Biochemist: The target is the OBG-type G domain of the GTPase Obg from Pseudothermotoga lettingae.

Its sequence is: ADAGLIGFPNVGKSSLISAMSNARPKIADYPFTTLVPNLGVVKIDENSEFVLADIPGLIERASEGAGLGNLFLRHIERCSVLVHVIDISGSEGRDFIKDYDVIVQELCKYNEQLSRKPQIIVANKIDLLEKDELEKRLETLEKHANQKIYPVSALLRINIDILKQKIFEIVG

The starting minibinder is: SADLERIQALVEEIERTSDERAYREASTRAMGYDPDDEALSIDDRILAQFIYIVLQELQLDFEAARAAAQ

In silico complex, binder last:
């Protein structure tokens, strides 16, 4: 994949893949018709596209087994950029600052090369917050991460084109 | 599980060889492992998810190769 999604469960990674993707490849004989989207092809224009994929297991503790061995490392190494998705609404009682830190710390545990890969930080679920509260949280996250935050709503398709363009600037 | 690890190794070989028959065999064997099956350990579910993602990427590669040959 050209771009890999990382983040906690339920931050909206599959919804973001759906919102951004023009096509999903299918395993021809796959019997599970309700498979959550984990890979998609994103087209910017007729000659510009990239592959976006979920990177599972980072939070579920890669150190527990082979599930994050060679396949995990190859996924990360092949990505030009990691798209770090944060639920800015804090739904389900989550602390978005702590969630950001946990993901960054987990990447560093595997090796420093992974932690140095470019990241785009996406604040999803902006539709759940009033404008003033959203601005406060975005400022807090931006100061904490020391880089620009890309606010989106995967559900309502808000700012999706801006995110596609930013990802393509890095992968293309 | 040892079986999932063997499927992982097969998928890695397919990436190097582009053997589409091996791809179909790996896909068939992987379908024995539903990533949402609660009877599977968390590690096995994660490994199955990775195997499916790589199989999807291989599908894209084969489709692109066929399109270029047209």
């Amino acid at each position: 994949a050209d771009a890999g999604l990382i983040g906690f469960p339920n931050v909206g990674k599959s919804s973001l893949i759906s919102a951004m993707s023009n096509a999903r490849p299918k395993i021809a004989d796959y019997p599970f018709t309700t498979l959550v989207p984990n890979l998609g092809v994103v087209k910017i224009d007729e000659n510009s596209e990239f592959v976006l994929a979920d990177i599972p297991g980072l939070i579920e503790r890669a150190s527990e087994g082979a599930g994050l061995g060679n396949l995990f490392l190859r996924h990360i190494e092949r990505c030009s950029v990691l798209v770090h998705v944060i639920d800015i609404s804090g739904s389900e009682g989550r602390d978005f600052i702590k969630d950001y830190d946990v993901i960054v710390q987990e990447l560093c545990k595997y090796n420093e090369q992974l932690s140095r890969k470019p990241q785009i930080i996406v604040a999803n679920k902006i539709d759940l917050l009033e404008k003033d509260e959203l601005e406060k949280r975005l400022e807090t996250l931006e100061k904490h991460a020391n880089q620009k935050i890309y606010p989106v709503s995967a559900l309502l398709r808000i700012n999706i084109d801006i995110l596609k363009q930013k990802i393509f600037e890095i992968v293309g | 599980s040892a079986d999932l690890e063997r499927i992982q190794a097969l998928v890695e070989e397919i990436e190097r060889t582009s053997d589409e028959r091996a791809y179909r065999e790996a896909s068939t064997r992987a379908m024995g492992y539903d990533p949402d099956d609660e009877a599977l350990s968390i590690d096995d579910r994660i490994l199955a998810q990775f195997i499916y993602i790589v199989l999807q990427e291989l599908q894209l590669d084969f489709e692109a190769a066929r399109a270029a040959a047209q």

Structural biologist: All structures and outcomes here are computed predictions rather than measurements, so real binding may differ.

Biochemist: What does D to E at binder position 36 do?

Structural biologist: The modelled interaction is essentially unchanged. Neither acidic side chain makes a lasting target contact from this loop, and the starting design remains the running best.

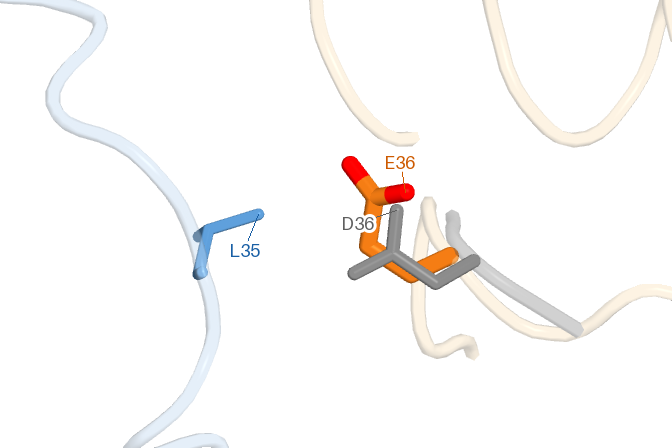
D to E at position 36 near target L35, with the old side chain gray, the new one orange and the target blue. These views use one predicted model apiece and draw its polar contacts as dashes; the text goes by what most predictions agree on, which may be fewer bonds.

Biochemist: And G to R at position 32, with I to N at position 46?

Structural biologist: Predicted binding is about the same, so neither is kept. Position 32, in helix 2, engages nothing either way. In helix 3, I46 lies against target G57 and E60, while N46 meets target L68 instead.

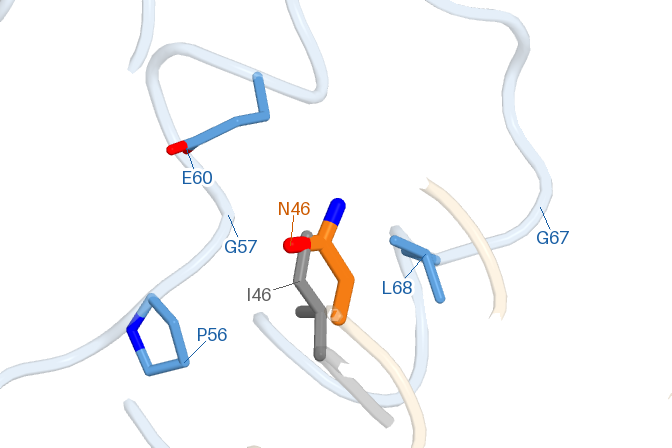
I to N at position 46, with target G57, E60 and L68.

Biochemist: What about I to V at position 53?

Structural biologist: That mutant is a poorer predicted binder. I53, in helix 3, rests on target N38, P56 and H75. Valine is one carbon smaller and may fill that space less well, but the mutant cannot be placed reliably.

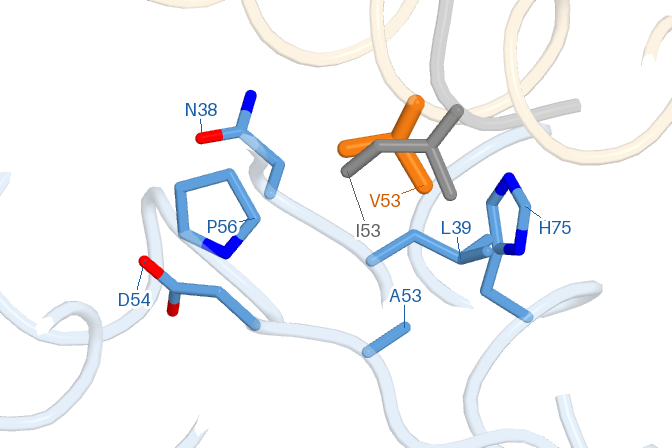
I to V at position 53, with target N38, P56 and H75.

Biochemist: T to R at position 28, with L to K at position 47?

Structural biologist: The modelled interaction gets stronger, making this the running best. In helix 2, R28 reaches target Y30, where threonine had no stable contact. In helix 3, K47 gives up leucine's glancing touch on target L71. Binder Y23 also gains packing and a backbone hydrogen bond with target A28. This mutant alone cannot separate the two substitutions.

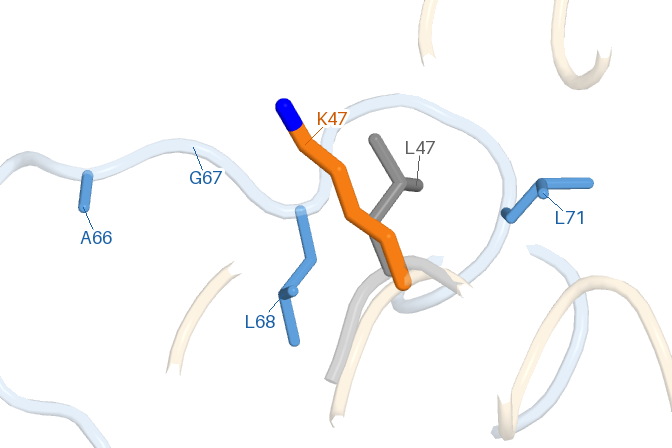
L to K at position 47, with target L68 and L71.

Biochemist: How about R to E at position 28 and Y to N at position 52?

Structural biologist: Together they give a poorer predicted binder. E28 loses target Y30, and position 52, in helix 3, trades target I27 and L35 for F32. Binder Y23 also lets go of target A28. Either substitution could be responsible.

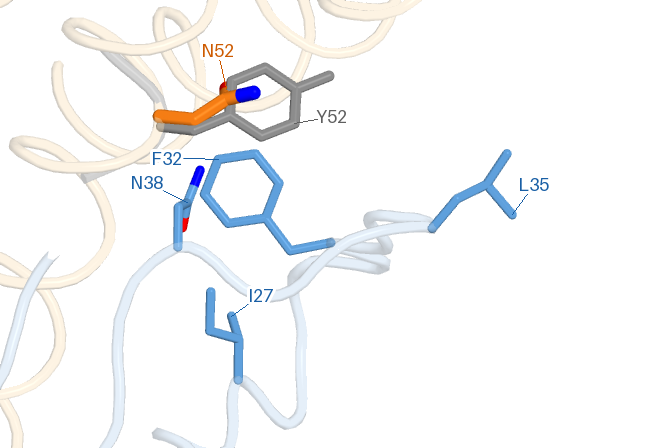
Y to N at position 52, with target I27, F32 and L35.

Biochemist: Q to K at position 49?

Structural biologist: The modelled interaction gets much weaker. Q49, in helix 3, sits against target P56. A longer, charged side chain may fit badly there, though no dependable binding pose emerges to show it.

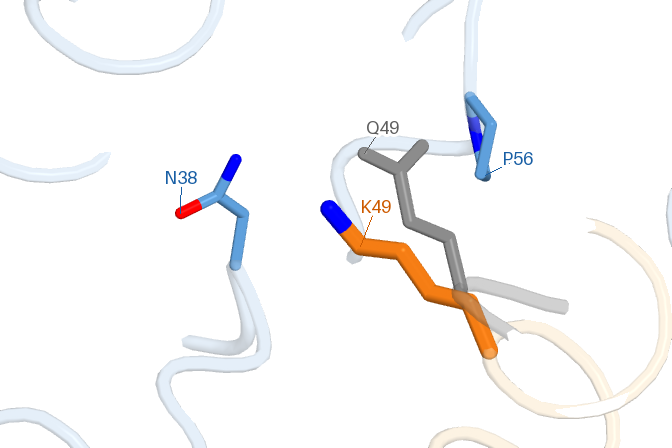
Q to K at position 49, with target N38 and P56.

Biochemist: What happens with Q to M at position 59?

Structural biologist: It is a poorer predicted binder. Q59, in helix 3, touches target K26 and hydrogen bonds to the backbone of target A28. Methionine meets target I27 but lacks the amide for that bond, and binder Y23's hydrogen bond goes too, which may explain the decline.

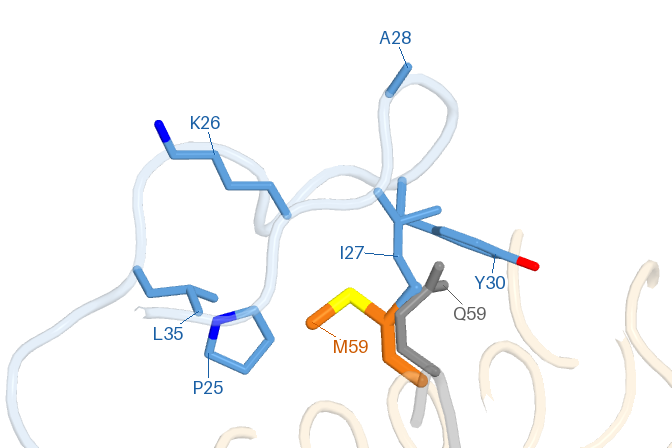
Q to M at position 59, with target K26, I27 and A28.

Biochemist: E to N at position 12, plus Y to R at position 52?

Structural biologist: The modelled interaction weakens. Position 12, in helix 1, only grazes the target before and after. R52 loses tyrosine's packing on target I27 and L35, merely brushing F32. The binder shifts and its Y23 leaves target A28, so the cause is hard to isolate.

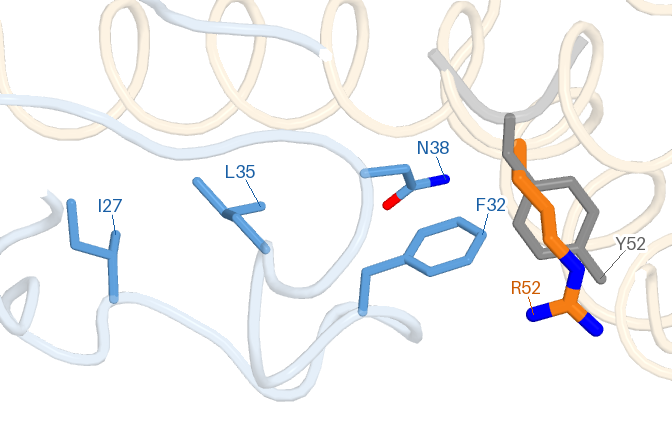
Y to R at position 52, with target I27, F32 and L35.

Biochemist: And V to D at position 54?

Structural biologist: This is a better predicted binder and becomes the running best. V54, in helix 3, hardly reaches target L71. Aspartate forms salt bridges with target R74 and R78 and a hydrogen bond with H75, so its negative charge appears to suit this basic patch.

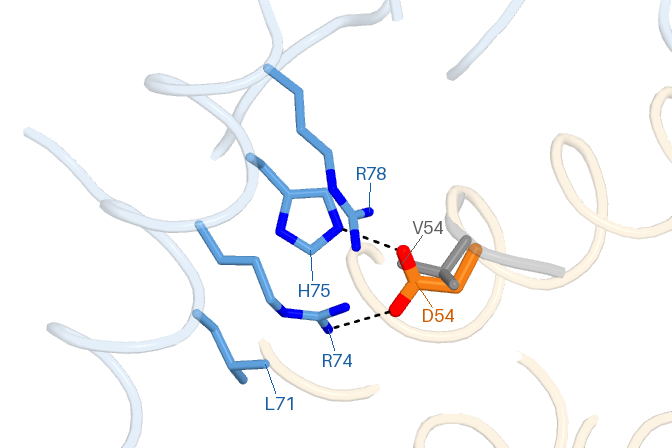
V to D at position 54, with target R74, H75 and R78.

Biochemist: Y to V at position 23, with D to P at position 54?

Structural biologist: The result is a far poorer predicted binder, with no trustworthy pose. The side chains that held target A28 and the basic patch are both gone, and proline may also distort helix 3.

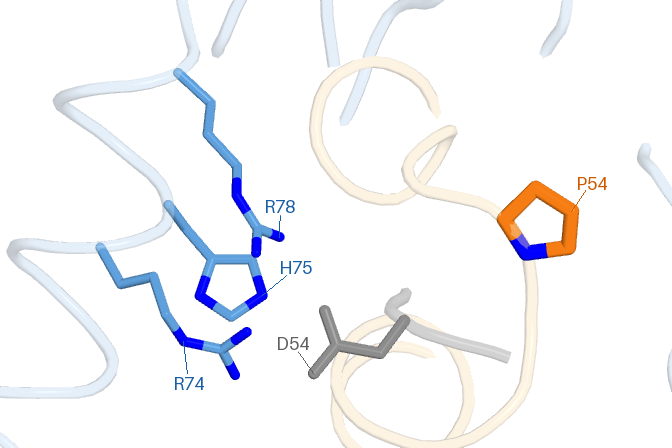
D to P at position 54, overlaid on the earlier pose, with target R74, H75 and R78.

Biochemist: What about Y to M at position 23 alone?

Structural biologist: The modelled interaction becomes much weaker. Methionine makes no lasting contact, and the hydrogen bonds from binder Y23 and Q59 to target A28 both disappear. Tyrosine's ring and hydroxyl probably help fasten helix 2 to that target loop.

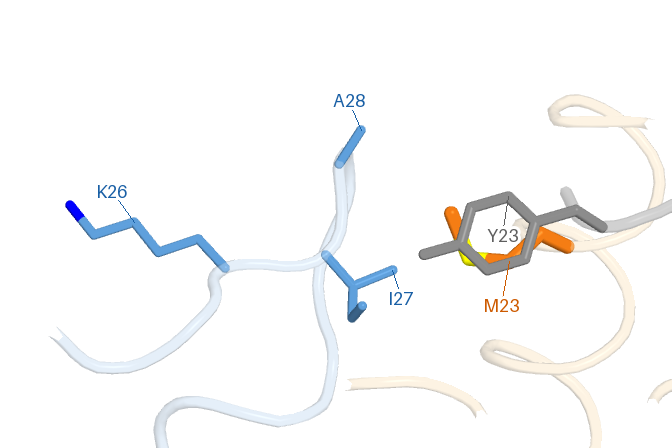
Y to M at position 23, with target K26, I27 and A28.

Biochemist: S to W at position 27, with D to Y at position 54?

Structural biologist: That makes a much poorer predicted binder, whose placement is uncertain. S27, in helix 2, skims target I27 and A28, where tryptophan may be too bulky, while Y54 removes the charge facing the target arginines. Either could matter.

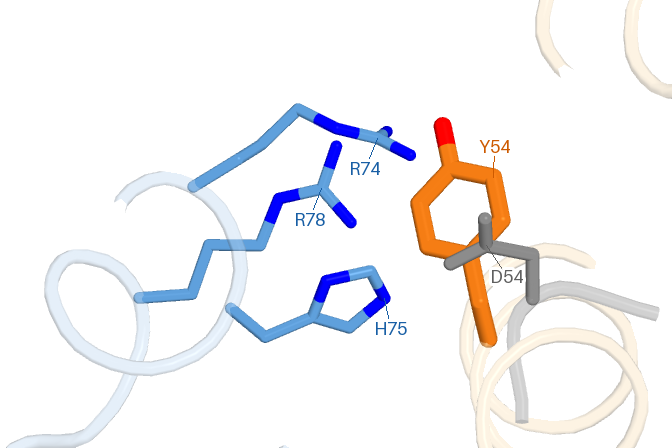
D to Y at position 54, overlaid on the earlier pose, with target R74, H75 and R78.

Biochemist: D to H at position 43 and Y to M at position 52?

Structural biologist: The modelled interaction gets weaker. In helix 3, H43 removes a negative charge beside target E64 and still touches L68. M52 keeps target I27 but loses F32 and L35. Losing the aromatic ring may outweigh any relief of repulsion, though neither substitution appears alone.

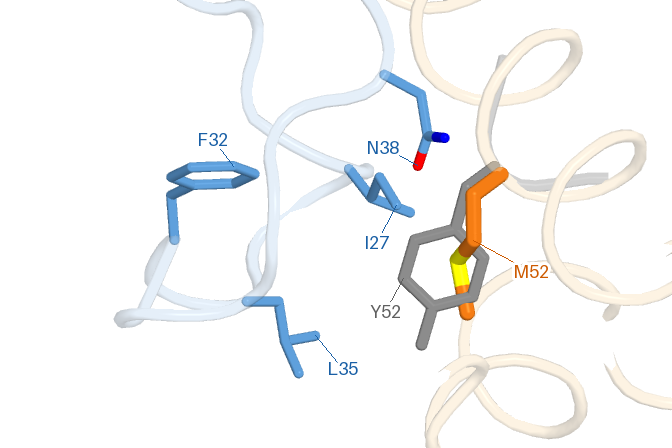
Y to M at position 52, with target I27, F32 and L35.

Biochemist: How does Y to E at position 23 fare?

Structural biologist: It is a far poorer predicted binder. Like methionine, glutamate finds no stable partner, and both hydrogen bonds to target A28 vanish. Polarity alone apparently cannot replace tyrosine.

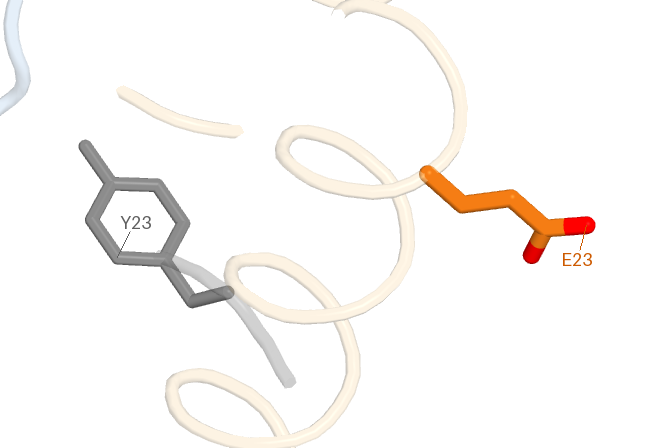
Y to E at position 23, with the old binder overlaid on the new pose and no target residue near enough to draw.

Biochemist: R to Y at position 24, with F to Y at position 50?

Structural biologist: The modelled interaction holds about level, so neither is kept. In helix 2, Y24 settles against target A28, which arginine only brushed. In helix 3, Y50 keeps phenylalanine's contacts with target I55, P56, L71, F72 and H75, and adds a hydrogen bond to the P56 backbone. The extra contacts bring no evident gain.

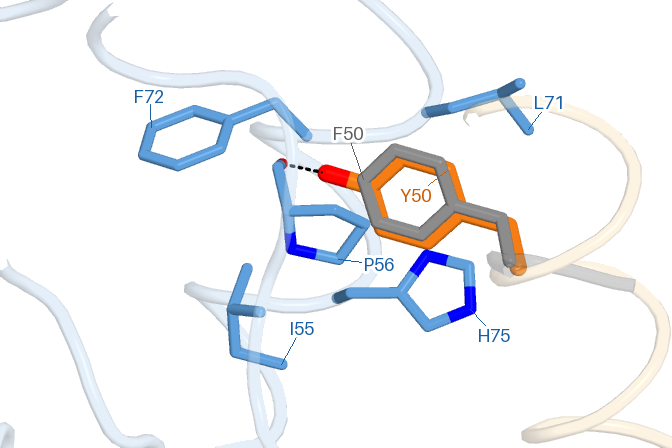
F to Y at position 50, with target I55, P56, L71, F72 and H75.

Biochemist: K to L at position 47?

Structural biologist: Restoring leucine gives a better predicted binder, the new running best. Both side chains lie against target L68, but leucine probably suits that nonpolar neighbour better. Binder Q56 also gains a hydrogen bond to target N38. This hints that R28 drove the earlier paired gain, although position 54 has since changed.

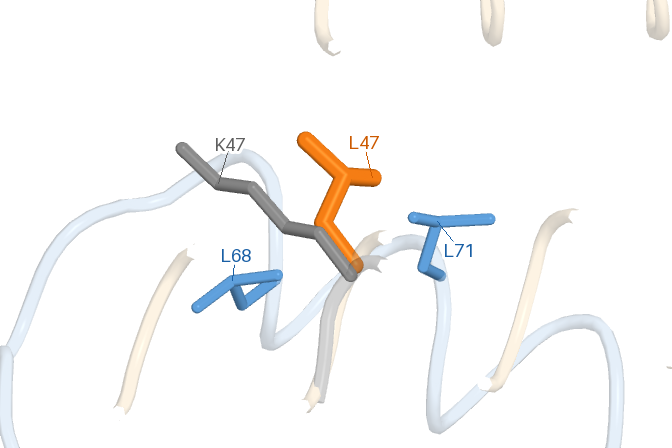
K to L at position 47, with target L68 and L71.

Biochemist: And D to H at position 36?

Structural biologist: Predicted binding barely changes, and the running best stands. Both loop residues touch target V36, suggesting that charge matters little here.

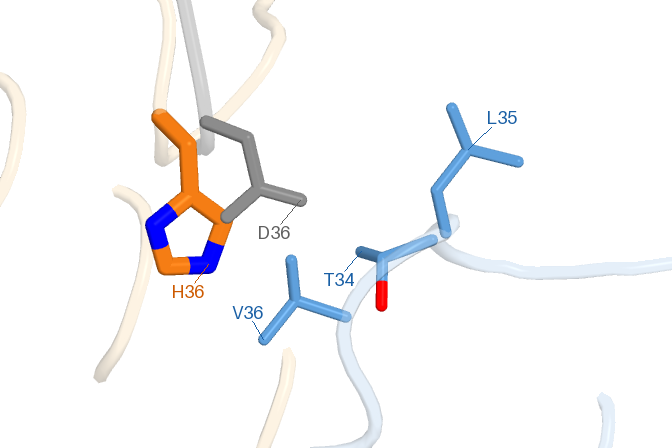
D to H at position 36, with target T34, L35 and V36.

Biochemist: Which design is best overall?

Structural biologist: The one carrying T to R at position 28 and V to D at position 54. It is a far better predicted binder than the start, with a confidently modelled interface.

Its sequence is: SADLERIQALVEEIERTSDERAYREASRRAMGYDPDDEALSIDDRILAQFIYIDLQELQLDFEAARAAAQ

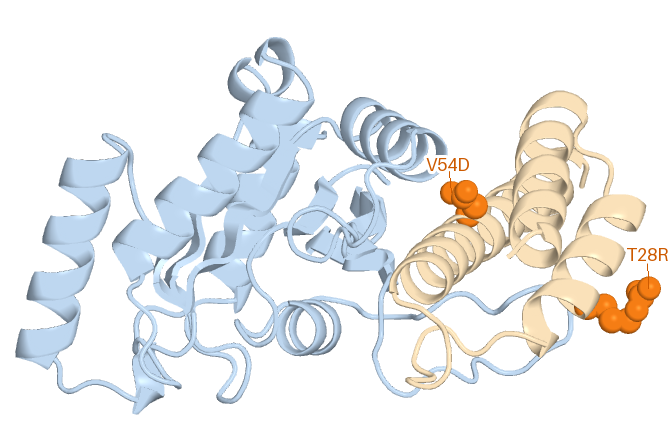
The final complex, with the target pale blue, the binder pale orange and side chains that differ from the start as orange spheres.

Biochemist: What does this target want from a binder?

Structural biologist: The predictions favor a helix 3 combining nonpolar packing with a well-placed acid: L47 against target L68, an aromatic ring at position 50 among target P56, L71, F72 and H75, and D54 facing target H75 and R78. Binder E12, E15 and E57 add salt bridges to that basic patch.

Along the target loop around I27 and A28, they favor binder Y23 and Q59 for backbone hydrogen bonds and, on evidence from paired substitutions only, Y52 for packing. Binder Q49, I53 and probably R28 are worth keeping, although the final contacts do not explain the latter two.

The predictions argue against replacing Y23, putting lysine at 49, shortening I53 or removing the amide at 59, and probably against proline or tyrosine at 54.